Designing a minibinder against a copper-binding protein from Dietzia

The target is a copper-binding protein from Dietzia, possibly just one domain of it: MRPVTRRGRAGTSPNPVLASVAAVALLVTGCGSPPEPARVTVRNVAFDPRELHVVAGDEVAWFFDDGGTYHDVVVEGLDGNAGFRAEGEHRMVFPEPGIYRVTCSIHPQMVGSVVVRPPA

The starting design is a helical minibinder of 75 residues: MSPEEVEAEFKRMFKKASRELQDPIADMFRQFLAMQQQGGGGQQQQQRMQLLIREILLFLEAIMRKMRRRAAASS

The site lies on target loops and comprises G68, T69, Y70, N81, G83, F84, S105, I106 and H107. The binder meets it with helices 2 and 3. Every structure and binding outcome described here is computed rather than measured. Each design adds a mutation to the reference, which is the best design so far.

What happens with D27Y, which puts an aromatic ring in place of an acid on helix 2?

Prediction: Computed binding goes down sharply. D27 hydrogen-bonds to target Y70 and rests against it, whereas the mutant has no reliable placement on the target. The much larger tyrosine probably cannot reproduce that close polar pairing. The starting design remains the reference.

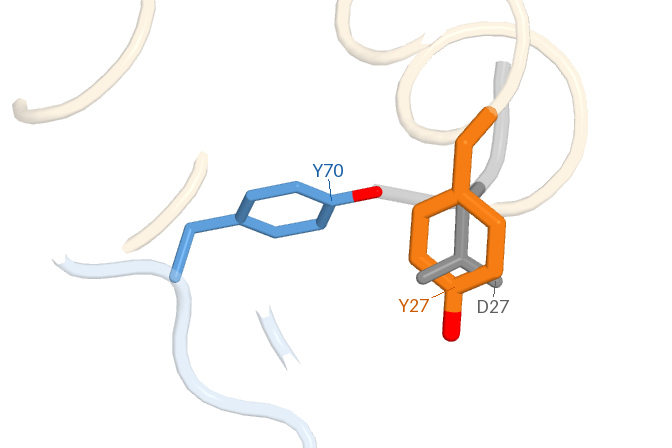
D27Y beside target Y70, with the old side chain in gray, the new one in orange and the target in blue. Each close-up shows one of several predicted models, with close polar atoms joined by dashes; the description keeps to bonds found in a majority of the models.

How does the binder respond to F10L, on helix 1?

Prediction: It is more likely to bind, by the model. Neither phenylalanine nor leucine keeps a steady contact with the target, so the contacts do not explain the gain. Leucine may fit better among the binder's own helices. F10L is carried forward.

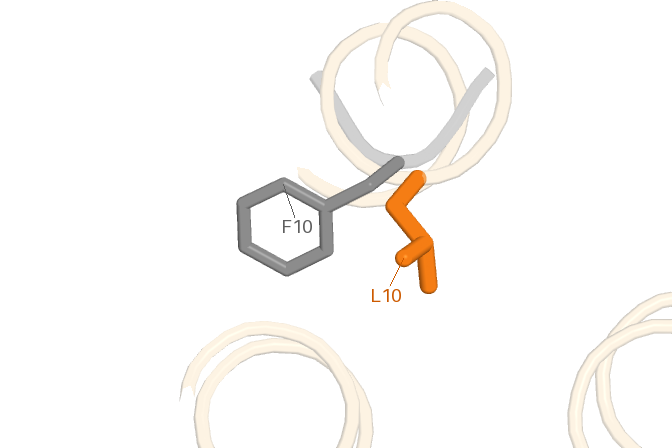
F10L, with no target residue near enough to be drawn.

What does trimming a carbon with I63V do on helix 3?

Prediction: Computed binding goes up. Both side chains lie against target F84. Valine keeps the branched, nonpolar character that suits an aromatic face, and its smaller size may ease the fit. The reference becomes F10L/I63V.

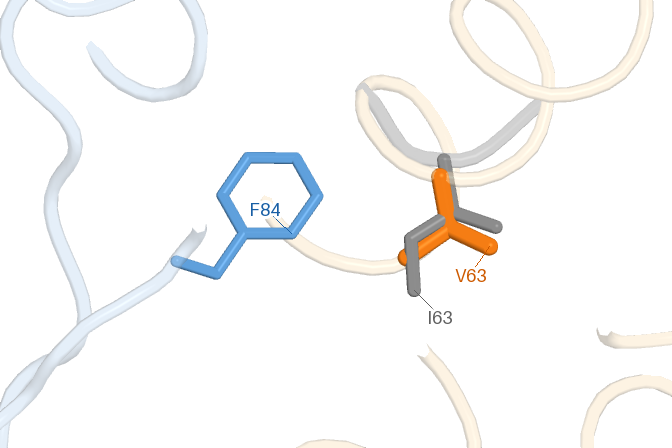
I63V next to target F84.

How does E55H, from glutamate to histidine on helix 3, fare?

Prediction: The model gives weaker binding. E55 touches target H107 and hydrogen-bonds to it. Histidine instead contacts target T69 and Y70 and bonds to the Y70 backbone. These new interactions apparently do not repay the loss of the pairing with H107, and E55 stays.

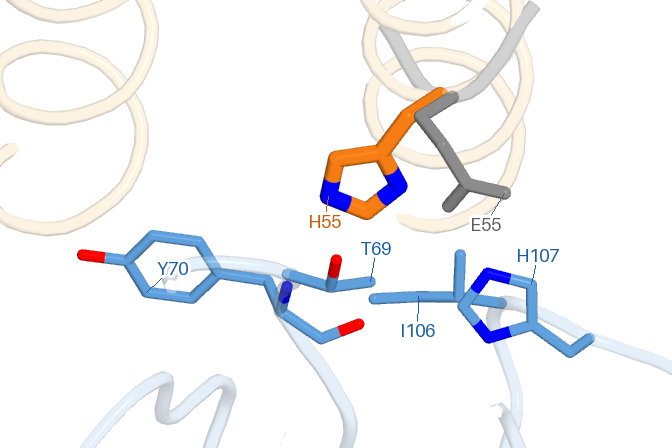
E55H among target T69, Y70, I106 and H107.

What follows from M28Y, which exchanges a flexible side chain for a ring on helix 2?

Prediction: Computed binding goes up by a large margin. Methionine already leans on target Y70. Tyrosine keeps that contact and adds a hydrogen bond to the Y70 backbone. Combining packing with a polar anchor probably explains the gain, even though binder E55 no longer packs against target H107. The reference is now F10L/M28Y/I63V.

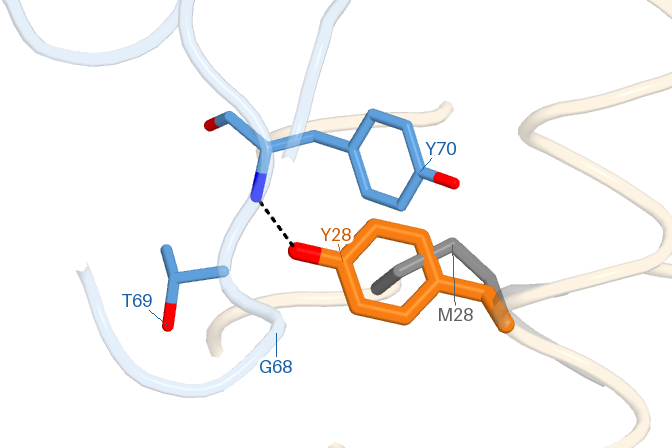
M28Y with target G68, T69 and Y70.

What is the effect of shortening a helix 2 side chain with Q31T?

Prediction: This design is less likely to bind, by the model. Q31 hydrogen-bonds to the backbone of target G68, while threonine, probably too short, makes no lasting contact. Elsewhere, binder F59 gains contact with target I106, and binder P24 loses contact with target F84. Q31 is retained.

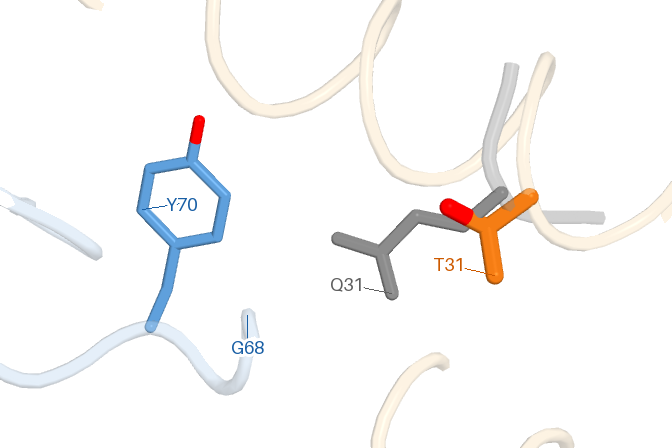
Q31T near target G68 and Y70.

What about lengthening the same side chain with Q31R?

Prediction: Computed binding goes down. Arginine keeps the bond to the target G68 backbone, so that bond alone is not enough. As with threonine, binder P24 parts from target F84, which suggests that glutamine makes its bond while letting helix 2 sit more favorably. The reference is unchanged.

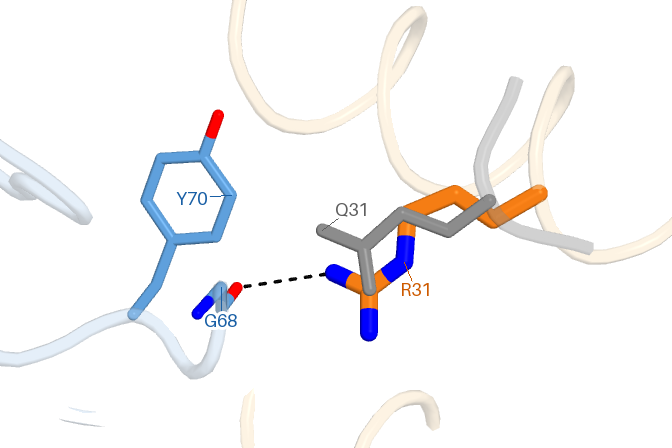
Q31R near target G68 and Y70.

What happens when F59D replaces a ring with an acid on helix 3?

Prediction: Modelled binding is far weaker. F59 nestles against target Y70 and F84, and with aspartate the model cannot settle on a bound arrangement. The likely cost is losing a broad nonpolar surface and putting a charge in its place. F59 stays.

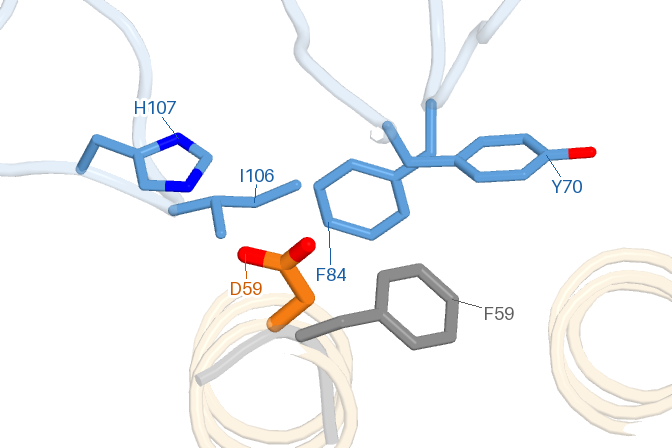
F59D laid onto the earlier design's pose, with target Y70, F84, I106 and H107.

How does Y28R, which introduces a positive charge on helix 2, compare with the reference?

Prediction: It is much less likely to bind, by the model. Y28 supplies both packing and a backbone hydrogen bond at target Y70, but the arginine design has no dependable pose. Arginine can donate hydrogen bonds too, yet it is probably a poor substitute for the uncharged packing surface of tyrosine or methionine. Y28 is kept.

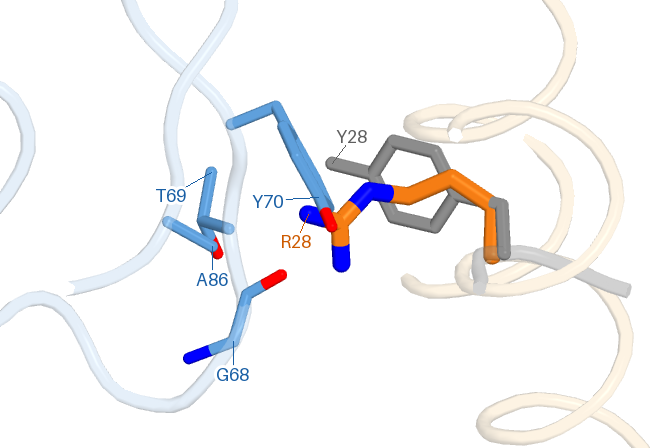
Y28R laid onto the earlier design's pose, with target G68, T69, Y70 and A86.

What does R19P do by placing a proline in helix 2?

Prediction: Computed binding stays about the same. Neither residue engages the target steadily. Proline often disrupts helices, but the model seems to tolerate it here. With no clear gain, the mutation is not carried forward.

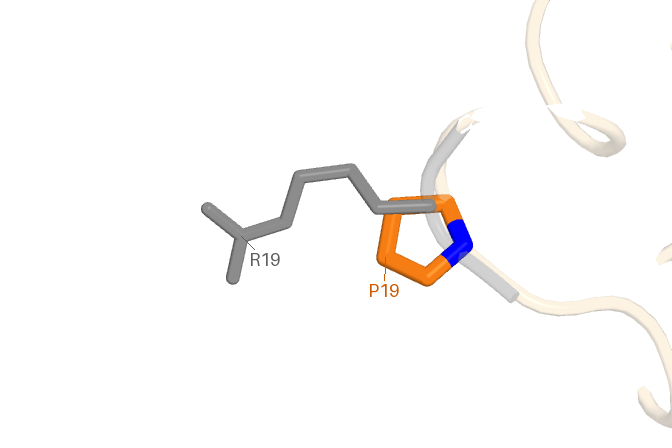
R19P, with no target residue close enough to be shown.

How does the smaller nonpolar side chain of L58V fare on helix 3?

Prediction: The design is about as likely to bind as the reference, by the model. Leucine only grazes target I106 and H107. Valine sits against I106, while binder A62 loses its contact with target F84. These changes may offset each other, and L58 remains.

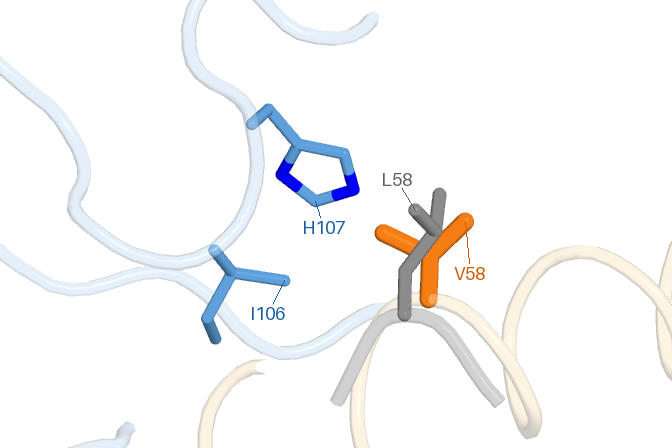
L58V beside target I106 and H107.

What comes of P24L, which takes a proline out of helix 2?

Prediction: Computed binding drops steeply. Leucine touches target Y70 and F84 just as proline does, but binder V63 loses contact with F84. The bulkier residue may shift how the helices sit around these rings, although the contacts alone hardly explain so large a loss. P24 is retained.

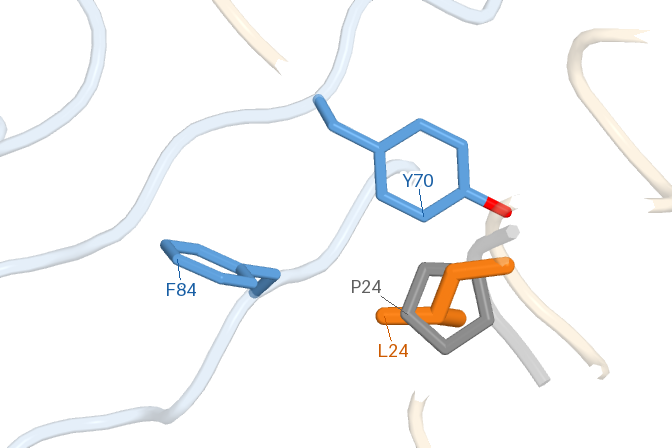
P24L with target Y70 and F84.

What changes when V63N brings a polar amide to helix 3?

Prediction: The model gives much weaker binding. Valine rests on target F84, whereas the asparagine design cannot be placed with confidence. Taken with the earlier preference for valine over isoleucine, this suggests that the position needs a side chain that is both compact and nonpolar. V63 stays.

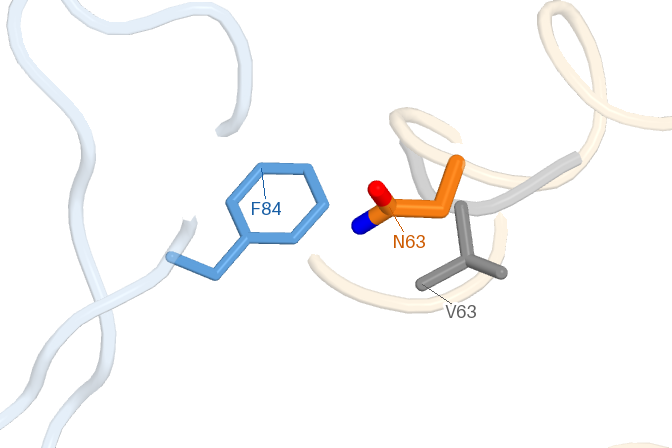
V63N laid onto the earlier design's pose, next to target F84.

What is the result of R65T, which removes a long charged side chain from helix 3?

Prediction: There is little change in computed binding. R65 hydrogen-bonds to the backbone of target S105, and threonine has no steady partner. Binder V63 also loses contact with target F84, so losing that contact is not always costly. The reference keeps R65.

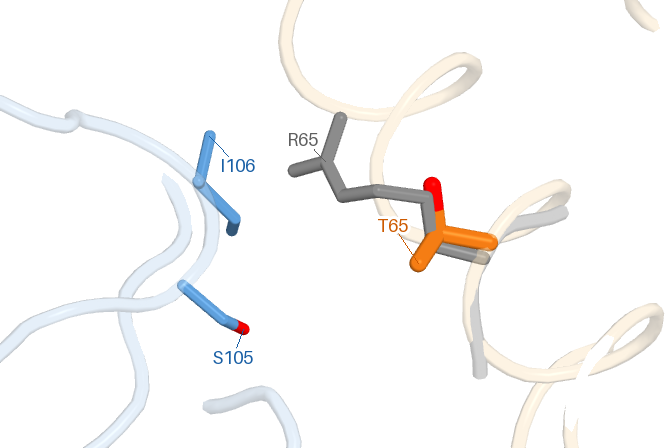
R65T near target S105 and I106.

How does F59I, from an aromatic to a branched side chain on helix 3, turn out?

Prediction: By the model, it is far less likely to bind. F59 contacts target Y70 and F84, while isoleucine contacts F84 and I106. The interface rearranges around it, and binder L21 and A62 both leave target F84. Binder E20 now touches F84, binder E55 packs against target H107, and binder K66 forms a salt bridge with target D72, but these additions do not compensate. Since aspartate also fares badly, the ring's reach across Y70 and F84 probably matters more than nonpolar character alone. F59 is kept.

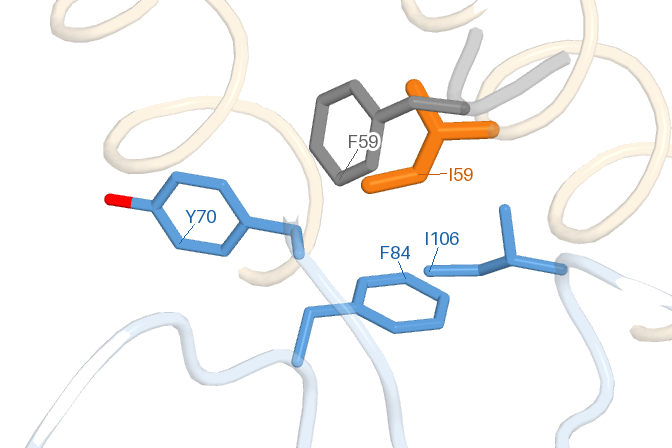
F59I among target Y70, F84 and I106.

What does reversing a charge on helix 3 with R65E do?

Prediction: Modelled binding is essentially unchanged. Glutamate gives up the hydrogen bond to the target S105 backbone and holds no other contact. Together with R65T, this suggests that the bond contributes little. The mutation is not adopted.

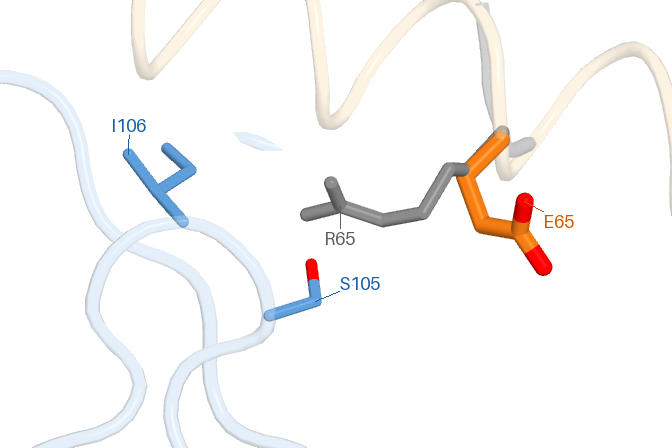
R65E near target S105 and I106.

The best design overall is F10L/M28Y/I63V, with far stronger predicted binding than the start: MSPEEVEAELKRMFKKASRELQDPIADYFRQFLAMQQQGGGGQQQQQRMQLLIREILLFLEAVMRKMRRRAAASS

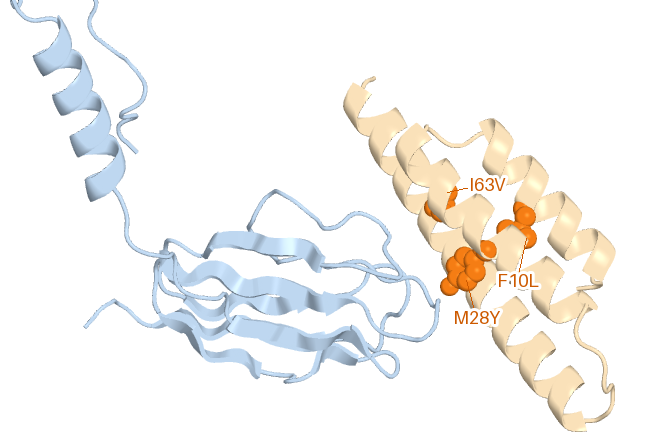
The final complex, with the target in pale blue, the binder in pale orange and the side chains of F10L/M28Y/I63V as orange spheres.

The predictions favor a binder fitted closely around target Y70 and F84. On the binder, that means an aromatic F59 spanning both rings, a compact P24 touching them, a small nonpolar V63 against F84, and Y28 combining packing with a hydrogen bond to the Y70 backbone. The preferred polar partners are D27 for target Y70, Q31 for the backbone of target G68, and E55 for target H107. Away from the interface, leucine is favored over phenylalanine at binder position 10, while positions 19, 58 and 65 tolerate the replacements tried.

The predictions argue against extra bulk at binder positions 24 and 27, a charge at 28 or 59, loss of the ring at 59, and a polar side chain at 63. They also suggest that a new contact is worth having only if the fit around the two target rings survives.